# Mutating a nanobody against a bacterial ribosome-associated protein

Target, a bacterial ribosome-associated protein: MIEFELSSEYIELIKLLKRLQLVESGGQAKLVVDEGYVLLNGEVEYRKRAKIRPGDIIEFDGQKILVK

Starting nanobody (the binder), numbered sequentially along its chain: QVQLVESGGGLVQPGGSLRLSCAASGSIDSVNIMGWYRQAPGEQRESVANMSSRGRTQYADSVKGRFTISRDNAKNTVALQMNSLKPEDTAVYYCHAIIRVRGRLRLYWGQGTQVTVSS

Structure prediction before any mutation:
């Protein structure tokens, strides 16, 4: 499991995808989320601006990312 | 080995039109998102348009109403119809894609094609 450490109270989902370099732009991140490629805590997440907080687990392309 | 090959760039007068095309080839499981980015000299590369395999699109505000992205999923191609071109559209245009290769999503870039809008 990969770990990502927040420097703030939360990060928006599309910003997290960019920060992890899983997408090239915010526009691309929105499409990735719309297509259902992202799981948040085991459930498909369609909210582009979902607030991701310490303790959340993101899954993308079979890779789990623990946010802490 | 996956390649994105672009075509359609060139010199055009203000108000004119160009159509860019890009084809993805190689050992590809699927092409998830294809799109276009551009970079003018001395500037950062910016997103122009992206399209998912299901037809969802995203456009930069500066090109809305003038540019149209389209895909042919059977041929793994994406096109950008650029109308009402302005000198500010002058840049190298890059095809970009998120492609599943051997079960993993990866990011790919084309070589770039020059678009010049000048009288």
């Amino acid at each position: 499991m990969i770990e990502f450490e927040l420097s703030s109270e939360y990060i928006e989902l599309i910003k997290l995808l960019k920060r992890l370099q899983l997408v090239e732009s915010g526009g691309q991140a929105k499409l990735v989320v719309d297509e259902g490629y992202v799981l948040l805590n085991g459930e498909v997440e369609y909210r582009k601006r979902a607030k991701i907080r310490p303790g959340d687990i993101i899954e993308f392309d079979g890779q789990k990312i623990l946010v802490k | 080995q996956v390649q994105l090959v672009e075509s359609g760039g060139g010199l055009v007068q203000p108000g004119g039109s160009l159509r860019l095309s890009c084809a993805a080839s190689g050992s590809i499981d699927s092409v998830n998102i294809m799109g276009w980015y551009r970079q003018a000299p001395g500037e950062q590369r910016e997103s122009v348009a992206n399209m998912s395999s299901r037809g969802r699109t995203q456009y930069a505000d500066s090109v809305k109403g003038r540019f149209t992205i389209s895909r042919d999923n059977a041929k793994n191609t994406v096109a950008l119809q650029m109308n009402s071109l302005k000198p500010e559209d002058t840049a190298v245009y890059y095809c970009h894609a998120i492609i599943r290769v051997r079960g993993r999503l990866r990011l790919y870039w084309g070589q770039g094609t020059q678009v010049t809008v000048s009288s």

All structures and binding effects described here were computed, and none were measured.

Design 1. R100->I + L105->D was predicted to diminish binding sharply relative to the starting nanobody. In the binder's CDR3, R100 had formed a salt bridge with target D61, while L105 lay against target F60 and D61. The variant could not be placed reliably. Removing a positive charge and adding a negative one beside an aspartate probably created a mismatch. The start remained the running best.

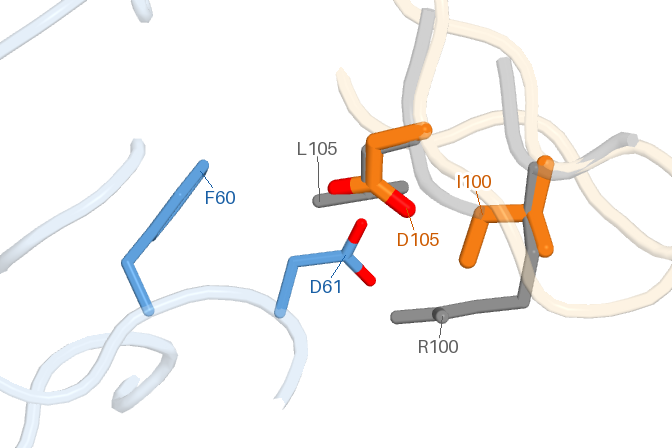
L105->D and R100->I near target F60 and D61, with old side chains gray, new ones orange and target residues blue. Each close-up shows one of several predicted models, with close polar atoms joined by dashes; the text counts only contacts that most of the models share.

Design 2. R56->K + R104->N was predicted to improve binding and became the running best. In CDR2, R56 had touched target D34 and paired with E35. Lysine moved the salt bridge to D34 and lay against L31 and E35, perhaps fitting this acidic helix more closely. CDR3 position 104 went from grazing target D61 to grazing Q63. Hydrogen bonds shifted too: binder N32 switched from target Y37 to D61, binder S53 took up target Y37, and the binder's own Y37 gained target Q28, while binder L105 lost its backbone bond to D61. Neither mutation could be credited alone.

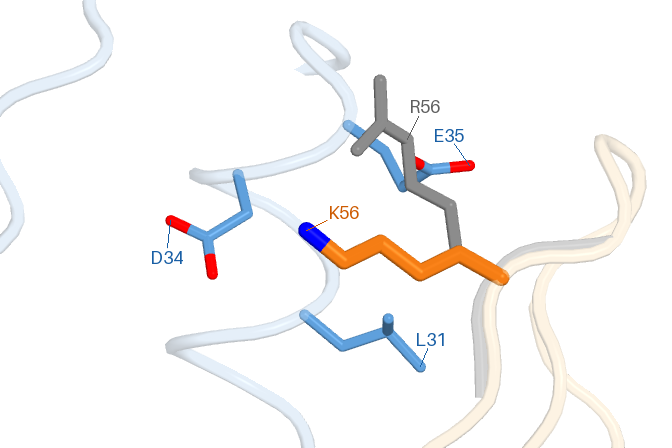
R56->K beside target L31, D34 and E35.

Design 3. With K56->N + R100->H, predicted binding fell far below the running best. Asparagine hydrogen-bonded to target E35 but gave up lysine's contact with L31 and salt bridge with D34. Histidine bonded to target D61, whose backbone R100 had held, and binder R54 gained a salt bridge with E35. These bonds apparently could not replace the reach and charge of the old side chains.

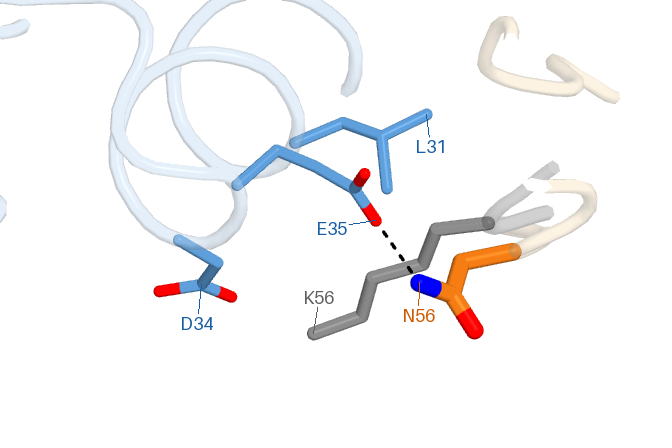
K56->N with target L31, D34 and E35.

Design 4. I33->L + L105->G was predicted to impair binding severely. CDR1 residue I33 had rested on target Q28, L31 and V32, and binder L105 on target F60 and Q63. No dependable pose emerged. Leucine branches differently from isoleucine and may have fitted the helix poorly, while glycine removed a hydrophobic side chain altogether and could have loosened CDR3.

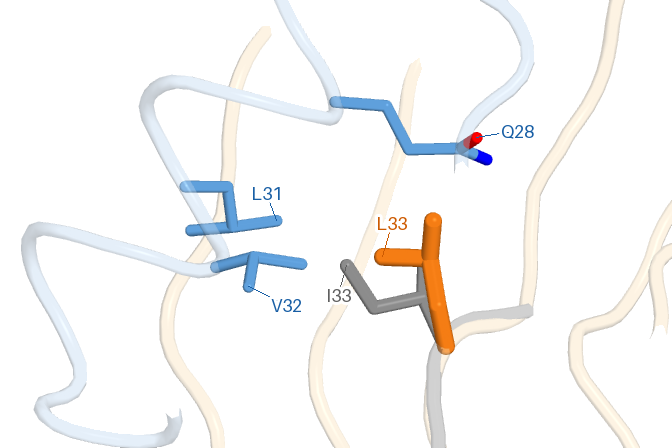
I33->L next to target Q28, L31 and V32.

Design 5. S53->L + N104->D was predicted to diminish binding. CDR2 residue S53 had hydrogen-bonded to target Y37, whereas leucine kept no steady contact. Binder D104 brought a negative charge close to target D61, a likely source of repulsion. Binder N32 and L105 recovered their starting hydrogen bonds, but binder Y37 and N50 lost theirs to target Q28.

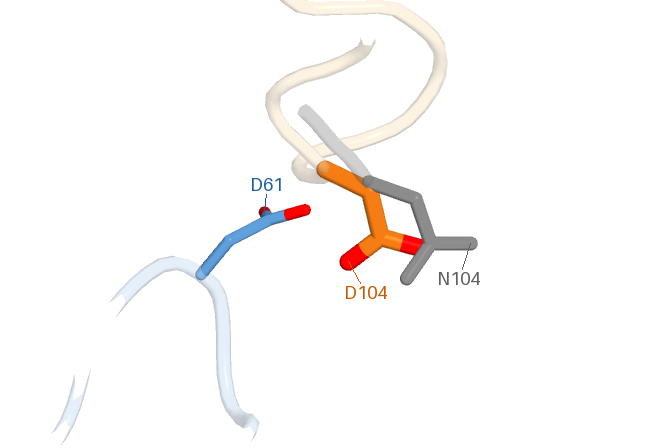
N104->D near target D61.

Design 6. For N50->G + L105->Y, the prediction was greatly diminished binding. CDR2 residue N50 had touched and hydrogen-bonded to target Q28, which a glycine has no side chain to do. Tyrosine may also have been too bulky for leucine's place against target F60 and Q63. With the pose uncertain, both explanations remained tentative.

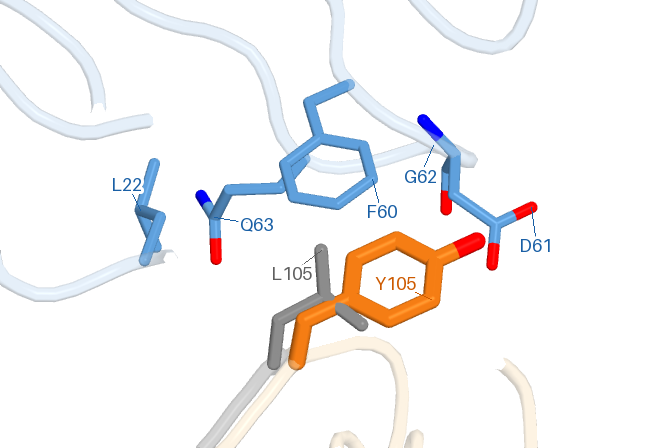
L105->Y with target L22, F60, D61, G62 and Q63.

Design 7. S52->N + K56->S was predicted to impair binding heavily. Both CDR2 residues had contacted target L31 and E35, with S52 hydrogen-bonding to E35 and K56 pairing with D34. The calculation gave no trustworthy arrangement. As in design 3, position 56 lost its long, positive side chain, and the larger residue at 52 may have crowded the helix.

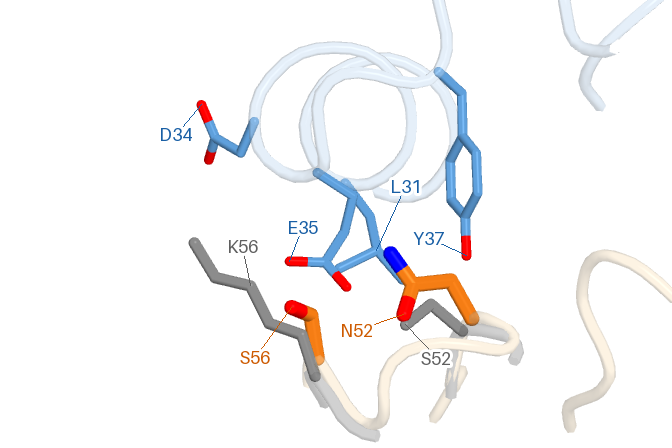
S52->N and K56->S facing target L31, D34, E35 and Y37.

Design 8. A steep drop in binding was predicted for N32->F + L107->D. CDR1 residue N32 had sat against target Y37 and F60 and hydrogen-bonded to D61, while CDR3 residue L107 covered target V23 and E24. The variant's placement was unresolved. Phenylalanine might have been too large, and aspartate would have put a negative charge against both a nonpolar valine and an acidic glutamate.

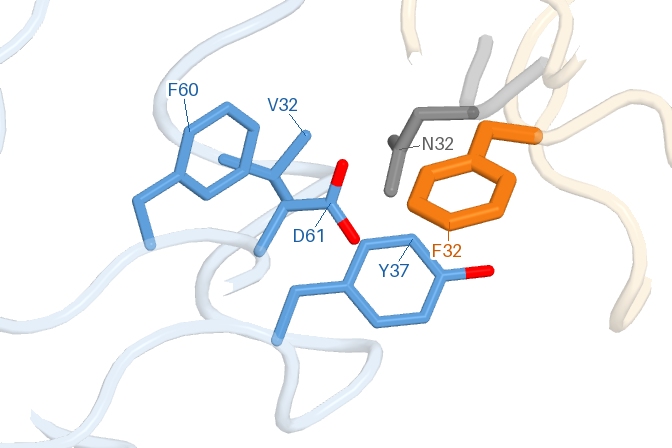
N32->F among target V32, Y37, F60 and D61.

Design 9. L105->A + L107->E was also predicted to diminish binding greatly, and yielded no reliable complex. The two binder leucines had covered target F60 and Q63, and V23 and E24, respectively. Alanine probably left too little surface against F60, and glutamate again introduced a charge likely to repel E24.

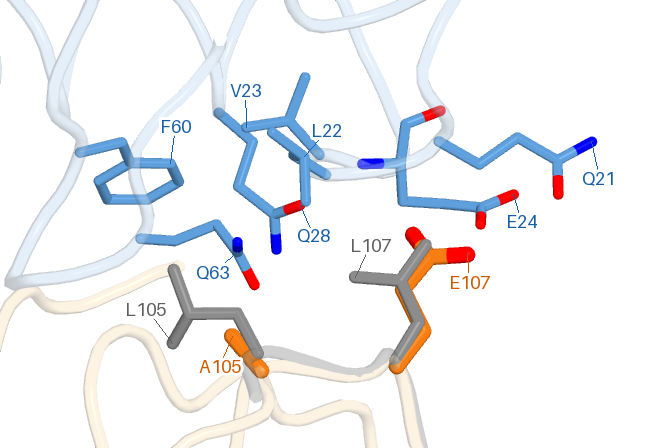
L105->A and L107->E with target Q21 to E24, Q28, F60 and Q63.

Design 10. R54->D + L105->N was predicted to leave binding far weaker. CDR2 residue R54 had hydrogen-bonded to the backbone of target E35 and leaned on target Y37. No convincing pose was found, but reversing the charge beside E35 seemed unfavorable. Asparagine at 105, though close to leucine in size, offered a polar amide to the nonpolar ring of target F60.

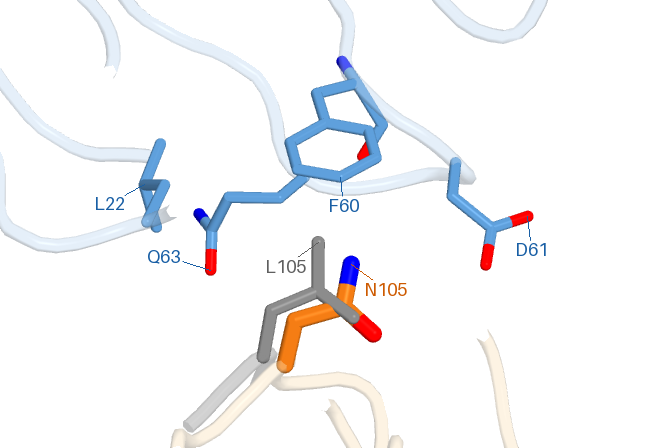
L105->N near target L22, F60, D61 and Q63.

Design 11. S30->N + R100->G was predicted to impair binding drastically. CDR1 residue S30 had only brushed target D61, so its old contact explained little. Glycine at 100 removed the side chain that had bonded to that residue's backbone and may have made CDR3 more flexible. The modelled complex was too uncertain to show new contacts.

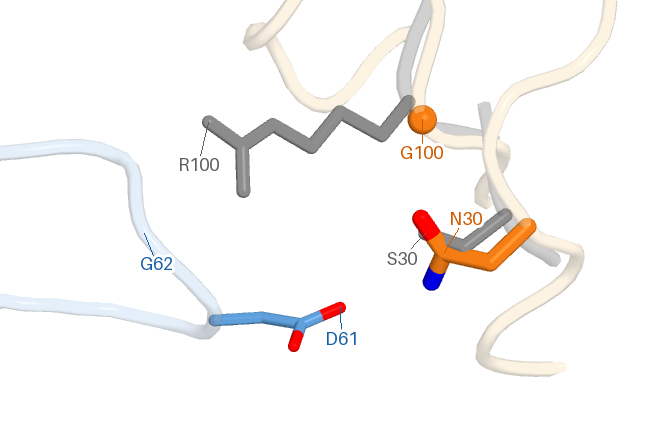
R100->G and S30->N beside target D61 and G62.

Design 12. Q58->Y + R100->T was predicted to diminish binding. In CDR2, tyrosine extended glutamine's contact with target G27 to K30 and L31 and hydrogen-bonded to D34. Threonine at 100, however, kept no stable hold on the target. The pose shifted: binder I33 and Y37 lost their contacts with target Q28, and binder K56 approached the like-charged target K48. The local gains were apparently outweighed by these losses.

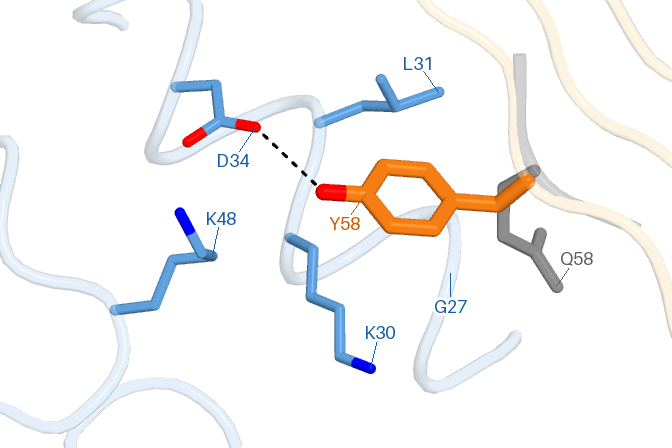
Q58->Y with target G27, K30, L31, D34 and K48.

Design 13. Under H96->K + N104->M, binding was predicted to suffer badly, and the binder's position became unclear. CDR3 residue H96 had lain against target E24 and hydrogen-bonded to Q28. Lysine might seem suited to a glutamate, but perhaps it could not reproduce the ring's geometry. Binder N104 had merely skimmed target Q63, giving little clue to methionine's effect.

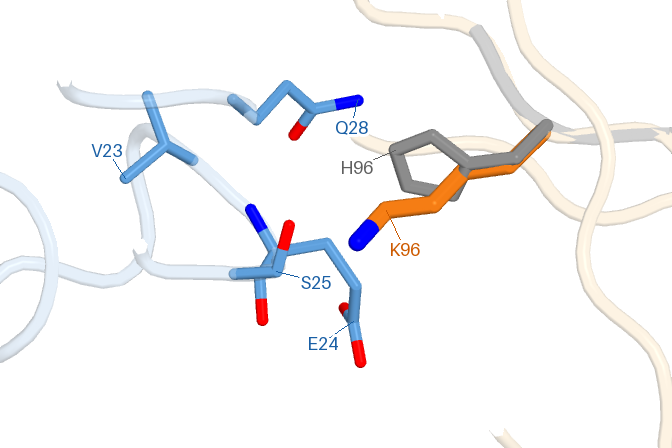
H96->K next to target V23, E24, S25 and Q28.

Design 14. S30->D + L107->I was predicted to impair binding strongly. Aspartate at 30 would have sat near target D61 and possibly repelled it. Isoleucine preserved the hydrophobic character of binder L107, but its shape may have suited target V23 and E24 less well. Without a credible pose, the two effects could not be separated.

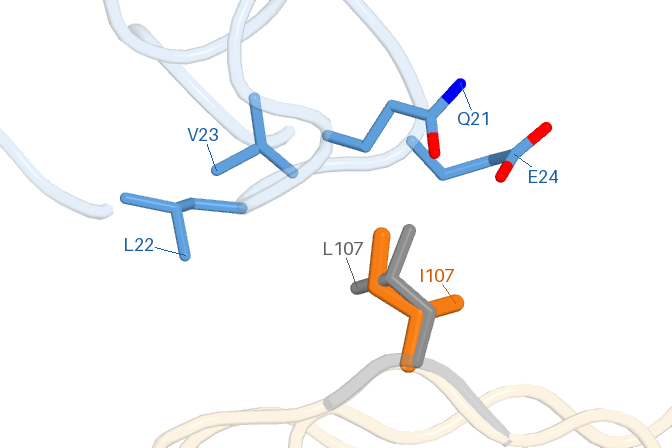
L107->I along target Q21, L22, V23 and E24.

Design 15. N32->V + R100->N was predicted to boost binding, replacing design 2 as the running best. Binder V32 gave up asparagine's hydrogen bond to target D61 but packed against target Y37, F60 and D61. Binder N100 kept the bond to the D61 backbone and also bonded to its side chain. Binder S30 gained a bond to D61, while S52 lost packing against target E35. A compact nonpolar residue beside the aromatic rings, with polar neighbors serving D61, plausibly explained the gain. It also suggested that position 100 did not need a positive charge.

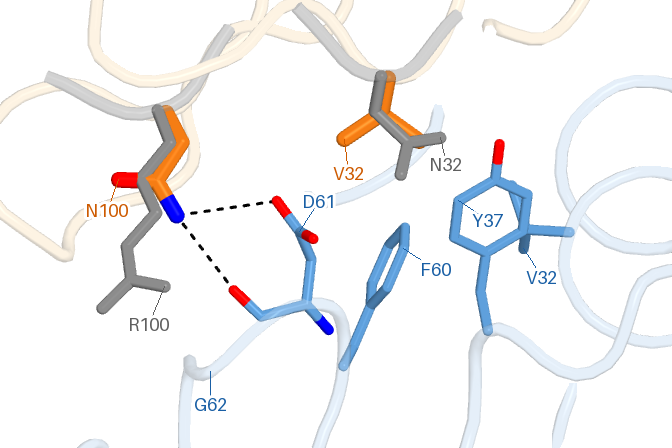
N32->V and R100->N with target V32, Y37, F60, D61 and G62.

Design 16. G103->F + L105->I was predicted to improve binding further and became the running best. In CDR3, G103 had scarcely reached target Q63, whereas phenylalanine lay on target G62, whose lack of a side chain may have left room for the ring. Isoleucine kept leucine's contacts with target F60 and Q63, exchanged D61 for L22, and made a backbone hydrogen bond to Q63. It was the only replacement at 105 that stayed both aliphatic and leucine-sized, although its contribution was not isolated.

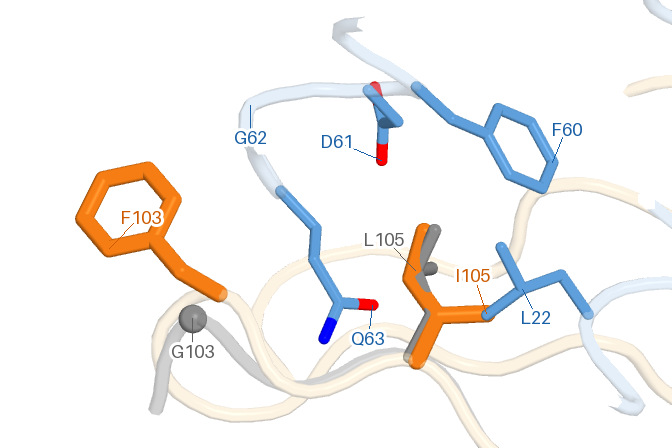
L105->I and G103->F against target L22, F60, D61, G62 and Q63.

The overall best was design 16, carrying N32->V + R56->K + R100->N + G103->F + R104->N + L105->I. It was predicted to bind far better than the start, with a confidently modelled interface.

Final sequence: QVQLVESGGGLVQPGGSLRLSCAASGSIDSVVIMGWYRQAPGEQRESVANMSSRGKTQYADSVKGRFTISRDNAKNTVALQMNSLKPEDTAVYYCHAIINVRFNIRLYWGQGTQVTVSS

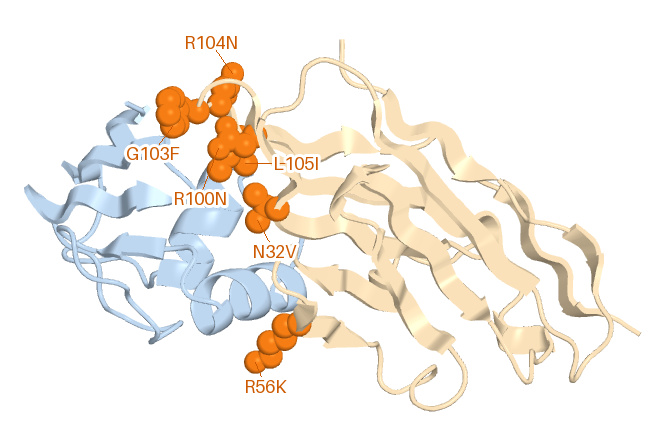
The whole final complex, with the target pale blue, the binder pale orange and side chains that differ from the start as orange spheres.

The predictions favored medium-sized aliphatic side chains on this target's nonpolar surface: binder V32 against target Y37 and F60, I33 against target L31 and V32, I98 against V23 and F60, I105 against L22 and F60, and L107 against V23. Binder F103 added an aromatic cover over target G62.

Around that core, they favored well-placed hydrogen bonds. Binder Y37, N50 and H96 served target Q28, binder S30 and N100 served D61, S52 served E35, and S53 served target Y37. The acidic helix was met by long, positive side chains, with binder K56 pairing with target D34 and R54 reaching the E35 backbone. Binder framework residues Y37 and W109 lay against target E24.

The predictions disfavored designs with acidic binder residues near target E24, E35 or D61, short neutral residues at 56, tiny, polar or aromatic residues at 105, or a position 100 unable to hydrogen-bond to D61. Because mutations always came in pairs, each of these preferences remained an inference.